Engineer: The target is a bacterial HEPN domain-containing protein: MKAFQEFIDKGLIRKEKIDFSQVVRVLAKAQRSAKSAKVLFADGDFEGSYQLAYEAMLLSGRALIFSHGFKPRAAGSHKITIGFVEKVLGKEETILVFKFDKMRKNRHYLIYGAGLSISETEAKNAISSAKEFVSEIEKLVQKKNPQKKLFQY

The starting nanobody, numbered sequentially along the chain: QVQLQESGGGLVQAGGSLRLSCAASGSSFRIIKSGWYRQAPGKQRELLASIFLNGFTDYADSVKDRFTISRDNAKNTVYLQINSLKPEDTAVYYCNSLLEIGSDVYGDYWGQGTQVTVSS

Predicted structure:
């Protein structure tokens, strides 16, 4: 049975030809977002820092989906991305996946709800979690990179 | 403090079924992941089934066609349906949950175990 067949059957992802240049570009965007989160943290914008840390995690999760030859449905794509990452990484990094989902929920309230604020400590932890998360995804994506396999001979 | 309590064990004939329950109680926690383990006398504790944050499940090969893990988030309860029981399934069954018990504070919790005895 294919590891992702349930996602396909529910219409959550669709098959897509892998464009590994796109995968690399999306990971680069994730790294830039994580770097920008640190800049906003240093400026005291803890909510902006938190949102950029979450964006880094989301972008790296999408790169993981693309590296497996899939594309997520536009509607609900954040939750689809988290579910996909859990399927791939959740046994080894259960707490990181939990933090990713918790940040998705909190980010939603920052954008659409009143009254939620992000503390300095929460922003600092978000940056740290995003760094670790992006690093774990990079390791997995690099194993699938056809260019790297050719150069490692 | 957070406690996990198993129930639903007992004596059952070969070919029978049991439904084990694991209820989490206490103040201010979130369940991240839960699992069921068993340990027969003189053997190592073995992982049987896990249920993850978004409902993804995973099973040991030895039980995947006979056991089903599920949960009720409203009741903070995890279940293990164990079917087509064999004498070799006789063991103490334990639940385990990974919890967030404070902001960024995590811990693994175990129940006391419930005995399942399968007679021929």
């Amino acid at each position: 049975m294919k590891a992702f067949q349930e996602f396909i059957d529910k219409g959550l992802i669709r098959k897509e030809k892998i464009d590994f240049s796109q995968v690399v570009r999306v990971l680069a965007k994730a790294q830039r977002s994580a770097k920008s989160a640190k800049v906003l943290f240093a400026d005291g914008d803890f909510e902006g820092s938190y949102q950029l840390a979450y964006e880094a995690m989301l972008l790296s999760g999408r790169a993981l989906i693309f590296s497996h030859g899939f594309k997520p449905r536009a509607a609900g794509s954040h939750k689809i991305t988290i579910g996909f990452v859990e399927k791939v990484l959740g046994k080894e990094e259960t707490i990181l996946v939990f933090k990713f989902d918790k940040m998705r929920k909190n980010r939603h309230y920052l954008i659409y709800g009143a009254g939620l604020s992000i503390s300095e400590t929460e922003a600092k932890n978000a940056i740290s979690s995003a760094k670790e998360f992006v690093s774990e995804i990079e390791k997995l994506v690099q194993k699938k990179n056809p260019q790297k396999k050719l150069f490692q001979y | 403090q957070v406690q996990l309590q198993e129930s639903g064990g007992g004596l059952v004939q070969a070919g029978g079924s049991l439904r084990l329950s694991c209820a989490a109680s206490g103040s201010s926690f979130r369940i991240i992941k839960s699992g069921w383990y068993r340990q027969a006398p003189g053997k190592q504790r073995e992982l049987l089934a896990s249920i993850f944050l978004n409902g993804f499940t995973d099973y040991a090969d030895s039980v995947k066609d006979r056991f089903t893990i599920s949960r009720d988030n409203a009741k903070n309860t995890v279940y293990l349906q164990i079917n087509s029981l064999k004498p070799e399934d006789t063991a103490v069954y334990y639940c385990n949950s990974l919890l967030e018990i404070g902001s960024d504070v995590y811990g693994d919790y175990w129940g006391q175990g419930t005995q399942v005895t399968v007679s021929s």

Analyst: All structures and binding effects here are predicted, and none has been measured.

Engineer: What happens with L53->H, F56->P and Y106->P in the nanobody?

Analyst: The mutant is expected to be a much weaker binder. In the parent sequence, L53 lies against the target's V97, F98 and D101, F56 against its K87 and K91, and Y106 against its I95, F98 and K99. No reliable pose emerges, perhaps because so much nonpolar contact surface changes at once.

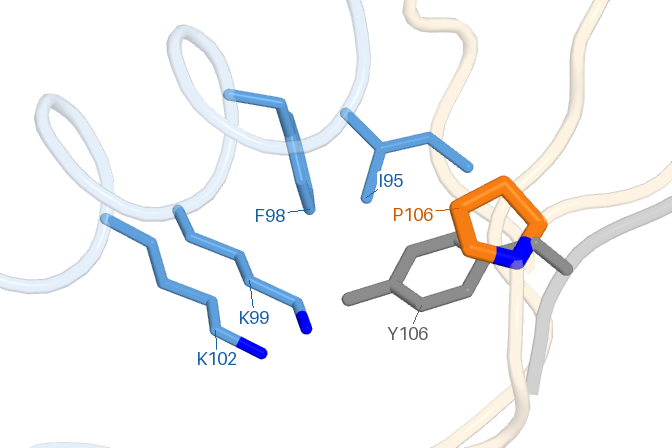
Y106->P overlaid on the parent pose near the target's I95, F98 and K99, with the old side chain gray, the new one orange and target residues blue. Throughout, dashed lines are the polar contacts of just the one model drawn; the text counts only contacts that most of the models share.

Engineer: What about N54->H, E100->L and Y106->F?

Analyst: These edits are predicted to be very harmful, and the pose becomes uncertain. The binder's N54 hydrogen-bonds to the target's E86, and its E100 forms a salt bridge with the target's K102. Leucine cannot pair charges, which may matter more than the hydroxyl lost from Y106.

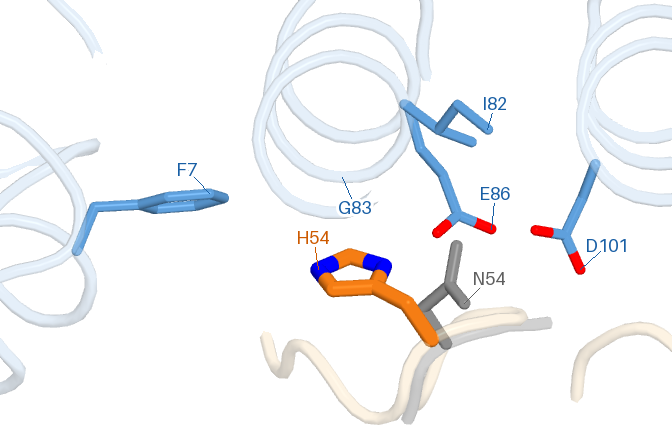
N54->H beside the target's I82, G83 and E86.

Engineer: And F56->G, L98->F and Y106->K?

Analyst: A far weaker binder is expected, with no dependable pose. Two aromatic contacts are removed, while phenylalanine may crowd the spot where the binder's L98 meets the target's T94 and I95.

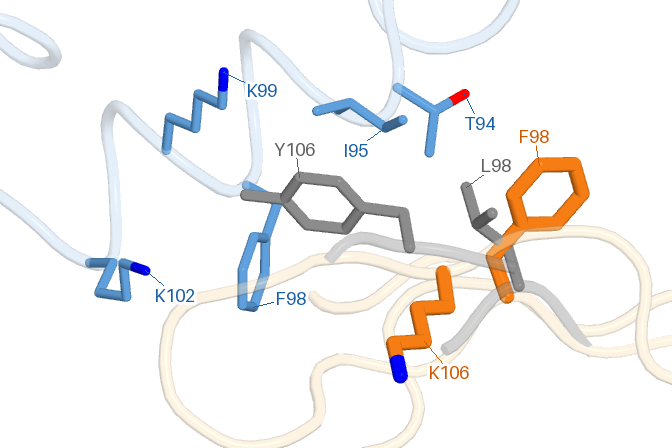
L98->F and Y106->K overlaid on the parent pose near the target's T94, I95 and F98.

Engineer: How do I32->L, F52->V and N54->P fare?

Analyst: They are predicted to be very harmful, leaving the placement unresolved. I32 touches the target's F98, and F52 covers its E86, G90 and K91. Valine has less reach, and proline lacks the hydrogen-bond donors that asparagine can offer the target's E86.

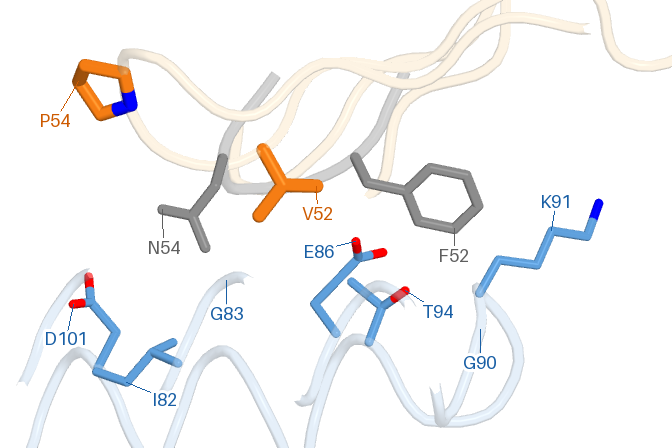
F52->V and N54->P near the target's E86, G90 and K91.

Engineer: Suppose we take D58->S with D108->E?

Analyst: That mutant is expected to be a weaker binder. Serine gives up D58's salt bridge with the target's K91 and finds no lasting partner. This is the likelier cause, since binder position 108 has no stable target contact before or after.

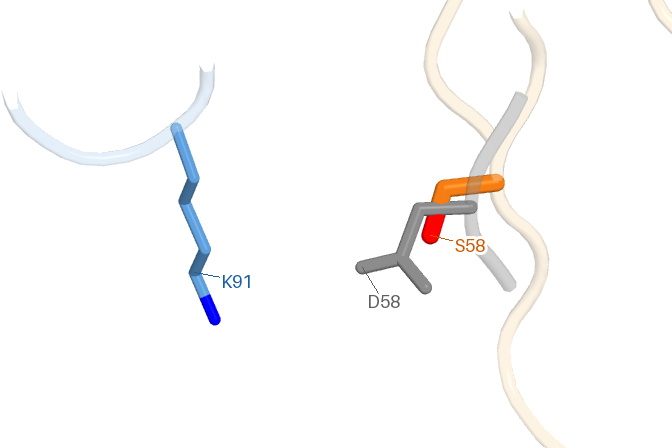
D58->S beside the target's K91.

Engineer: What do R30->T, E100->M and Y106->H do?

Analyst: Together they are predicted to be very harmful. All three original side chains touch the target's F98, and E100 also pairs with its K102. The mutant has no trustworthy pose, possibly because F98 loses cover as that charge pair disappears.

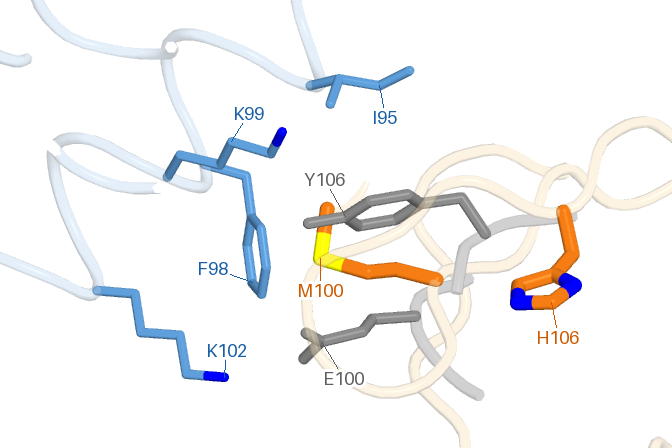
E100->M and Y106->H near the target's F98, K99 and K102.

Engineer: And F52->Q, E100->Q and D104->H?

Analyst: This is expected to be a much weaker binder, again without a clear pose. The binder's E100 and D104 both form salt bridges with the target's K102, and neither replacement is negative. The ring of F52 goes too, so the blame cannot be divided.

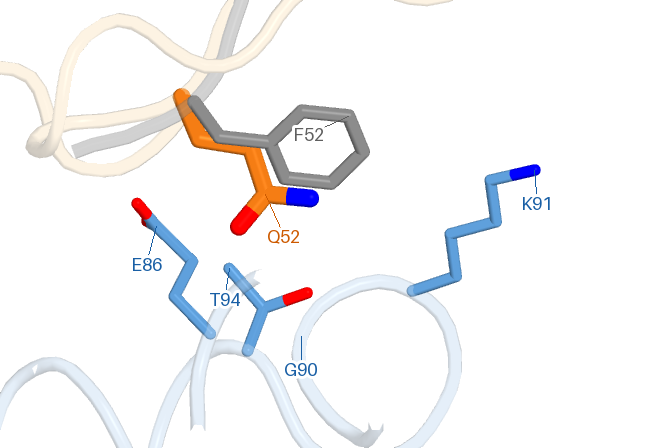
F52->Q overlaid on the parent pose near the target's E86, G90 and K91.

Engineer: What comes of L53->I, N54->T and S103->P?

Analyst: The mutant is expected to be a much stronger binder and becomes the parent sequence. The pose shifts: binder positions 53 and 54 release their hydrogen bonds to the target's E86, with I53 resting on its F98 and T54 on its K79. The binder's K33 now forms a salt bridge with that E86, and its F56 settles among the target's F7, L12, K79, I80 and G83. That largely nonpolar seat may explain the gain. P103, like the serine before it, makes no stable contact, but no single edit can be credited.

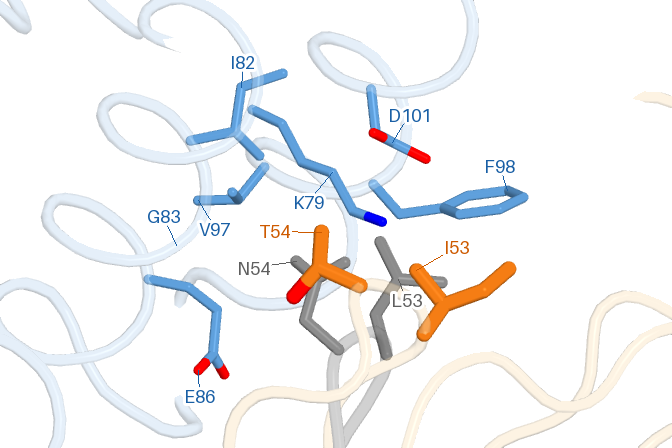
N54->T and L53->I near the target's K79, E86 and F98.

Engineer: From there, what about T57->S and Y106->G?

Analyst: The pair is predicted to be very harmful, with no reliable pose. T57 hydrogen-bonds to the target's E6 through backbone and side chain, which serine could in principle preserve. Stripping Y106's ring from the target's I95 and F98 seems the larger loss.

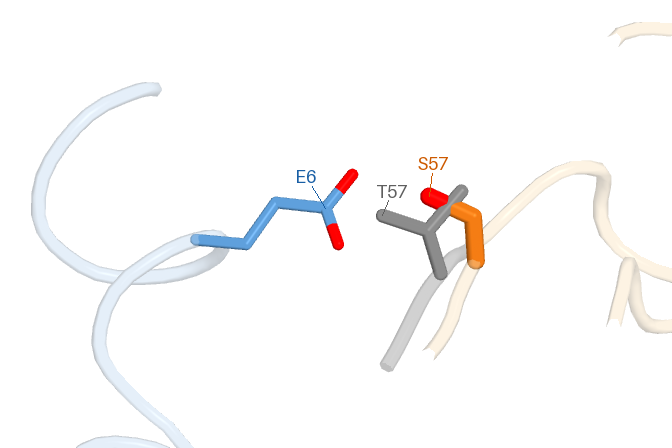
T57->S beside the target's E6.

Engineer: And F52->W, F56->L and Y106->I?

Analyst: A much weaker binder is expected, and its placement is uncertain. F52 now fits against the target's E86, T94 and V97, where tryptophan may be too bulky. The other edits replace flat rings with branched chains, suggesting that being hydrophobic is not enough.

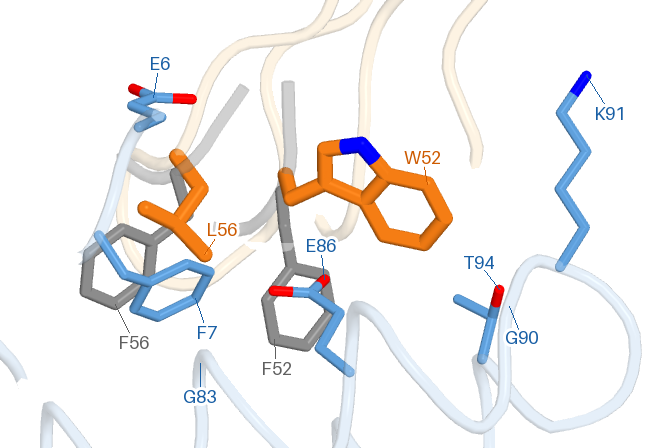
F56->L and F52->W near the target's F7, G83, E86 and T94.

Engineer: How about T54->D with T57->A?

Analyst: They are predicted to be very harmful, and no pose is dependable. Aspartate might seem to suit the target's K79, which T54 touches, but it could be costly to bury. Alanine also removes the hydroxyl that T57 offers the target's E6.

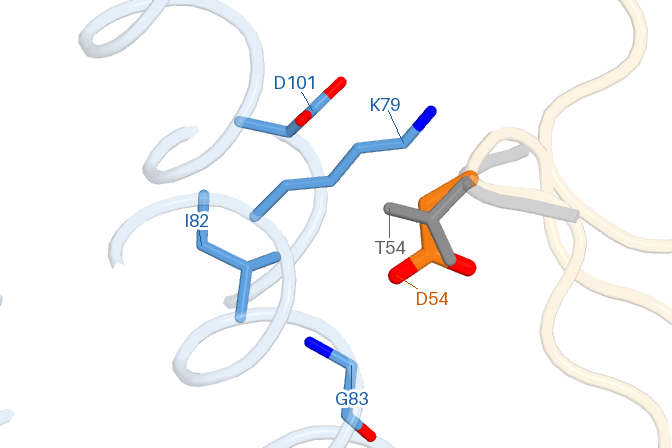
T54->D overlaid on the parent pose near the target's K79, I82 and D101.

Engineer: What follows from I32->F, F52->T and I53->Q?

Analyst: The mutant is expected to be a far weaker binder, with an unresolved pose. Both isoleucines lie on the target's F98; one becomes bulkier and the other polar. Threonine probably cannot fill the space F52 occupies either.

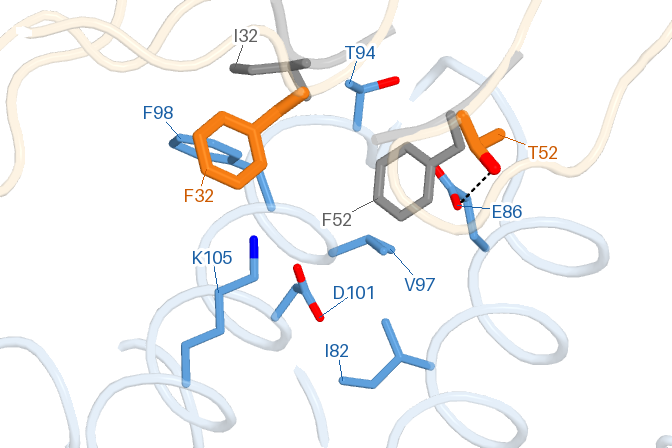
F52->T and I32->F near the target's E86, V97 and F98.

Engineer: And I53->M with F56->P?

Analyst: These edits are predicted to be harmful. The pose shifts, and M53 regains the starting leucine's contacts, including the backbone hydrogen bond to the target's E86. However, P56 only grazes that glutamate, leaving the patch around the target's F7 behind, and the binder's K33 loses its salt bridge. The recovered contacts apparently do not compensate.

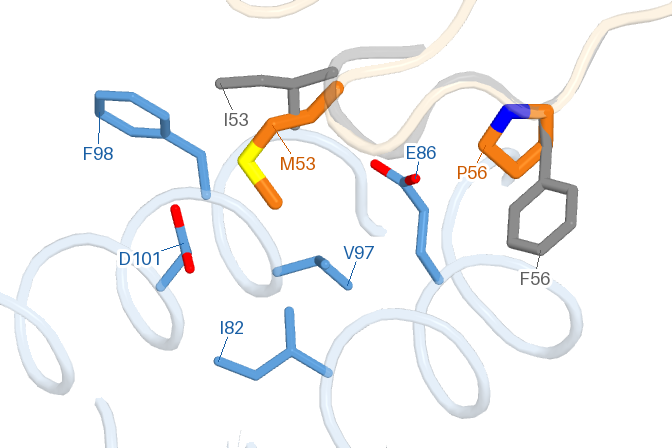
F56->P and I53->M near the target's E86, V97 and F98, with the parent overlaid on the new pose.

Engineer: What about R30->L, I53->V and Y106->T?

Analyst: A weaker binder is expected. L30 and V53 still touch the target's F98, and V53 adds its D101. T106 keeps the target's I95 but no longer reaches its F98, while the binder's L98 loses the target's T94. The smaller side chain at 106 is a plausible cause.

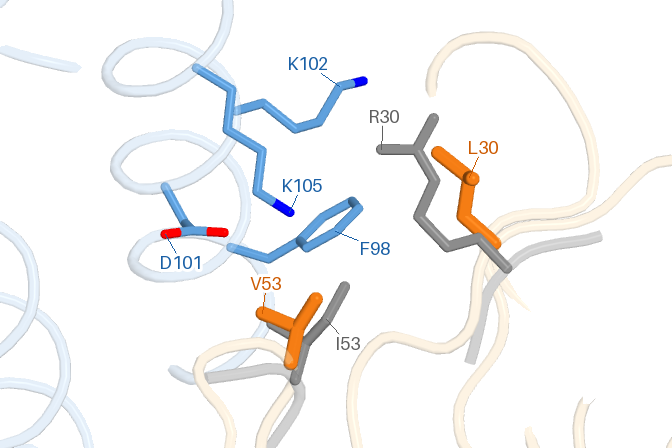
I53->V and R30->L near the target's F98 and D101.

Engineer: And F56->M with Y106->D?

Analyst: The combination is predicted to be very harmful, leaving no credible pose. Flexible methionine may fill F56's seat poorly, and aspartate puts a charge where tyrosine covered the target's nonpolar I95 and F98.

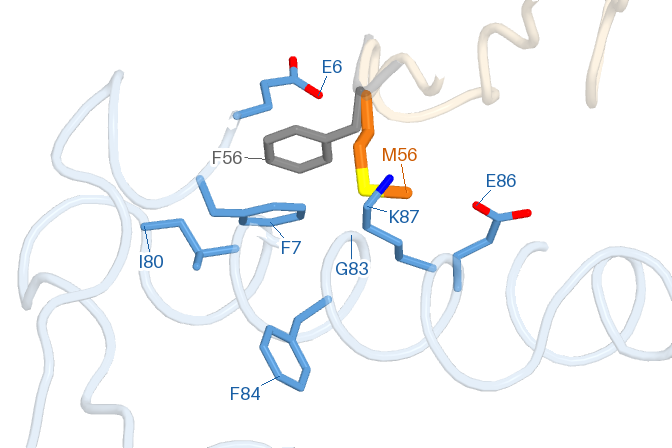
F56->M overlaid on the parent pose near the target's F7, I80 and G83.

Engineer: How do R30->H, N96->H and L98->K turn out?

Analyst: The mutant is expected to be a weaker binder. H30 keeps contact with the target's F98, and binder position 96 still has no stable partner. The binder's K98 merely brushes the target's I95, whereas leucine sat against its T94. The pose shifts and the binder's K33 loses its salt bridge, perhaps because lysine suits the leucine's site poorly.

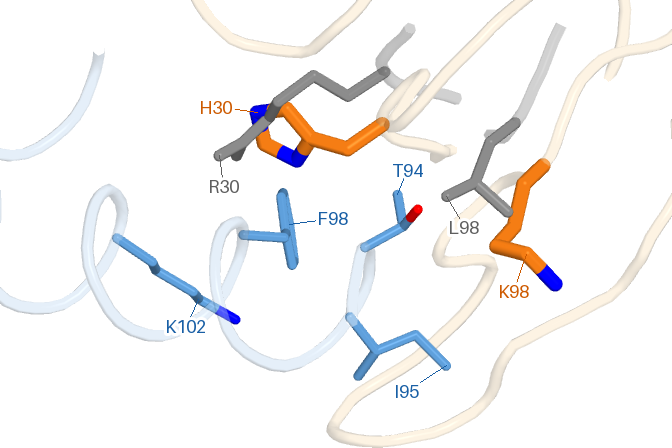
R30->H and L98->K near the target's T94, I95 and F98.

Engineer: What happens with R30->I and D58->S?

Analyst: The pair is predicted to be helpful, and this mutant becomes the parent sequence. I30 retains arginine's contact with the target's F98, plausibly as a better nonpolar match that also removes a positive charge near its K102. S58 only skims the target's K87, with which aspartate formed a salt bridge. D58->S appeared in a mutant predicted to be weaker earlier, but the pose and accompanying edit differed, so its own effect is unclear.

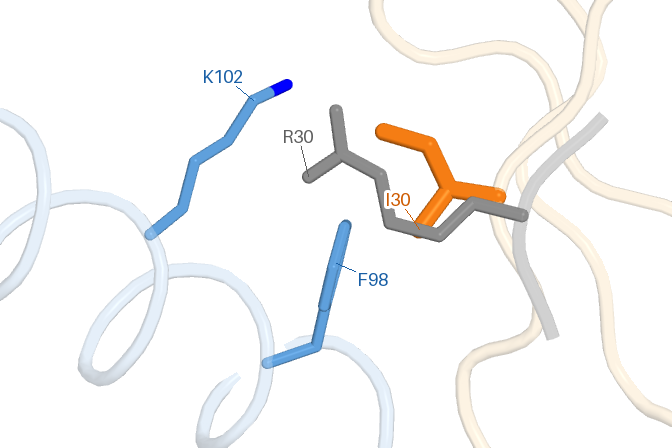
R30->I beside the target's F98 and K102.

Engineer: And I30->K, I32->M and T57->Y?

Analyst: This is expected to be a much weaker binder, with no reliable pose. Both isoleucines on the target's F98 give way to flexible chains, one charged, and tyrosine is probably too long to preserve T57's hydrogen bond to the target's E6.

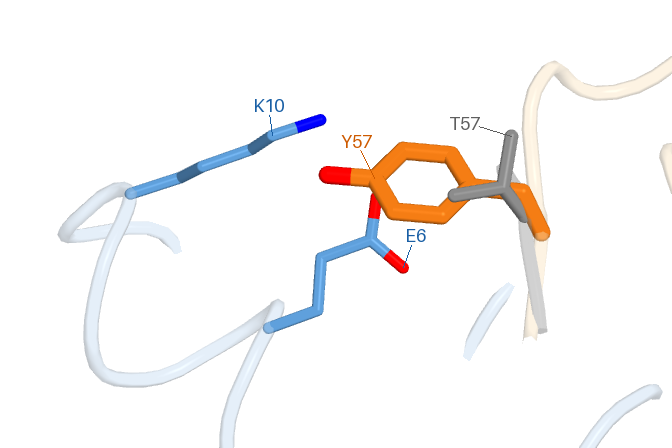
T57->Y overlaid on the parent pose near the target's E6 and K10.

Engineer: Which design is best overall?

Analyst: The one carrying R30->I, L53->I, N54->T, D58->S and S103->P. Its interface is confidently modelled, and it is expected to be a much stronger binder than the start.

Its sequence is: QVQLQESGGGLVQAGGSLRLSCAASGSSFIIIKSGWYRQAPGKQRELLASIFITGFTSYADSVKDRFTISRDNAKNTVYLQINSLKPEDTAVYYCNSLLEIGPDVYGDYWGQGTQVTVSS

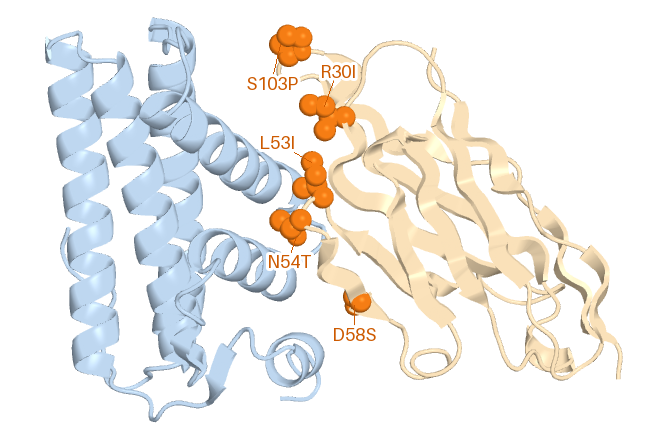
The whole final complex, with the target pale blue, the binder pale orange and side chains that differ from the start as orange spheres.

Engineer: What does this target want from a binder?

Analyst: The predictions favor nonpolar cover for the target's F98, supplied by the binder's I30, I32, I53 and Y106. They also favor phenylalanine at binder position 56, in the patch around the target's F7, L12 and I80, and at 52, against its T94 and V97, with leucine at 98 also meeting T94.

Around these, the binder's K33, E100 and D104 form salt bridges with the target's E86, K102 and K99, respectively. Small threonines suit binder positions 54 and 57, hydrogen-bonding to the target's K79 (through the backbone) and E6.

The predictions argue against replacing F52, F56 or Y106, neutralizing E100, or putting charge into the nonpolar contacts. Every mutant combines edits, so these preferences for individual positions remain inferences.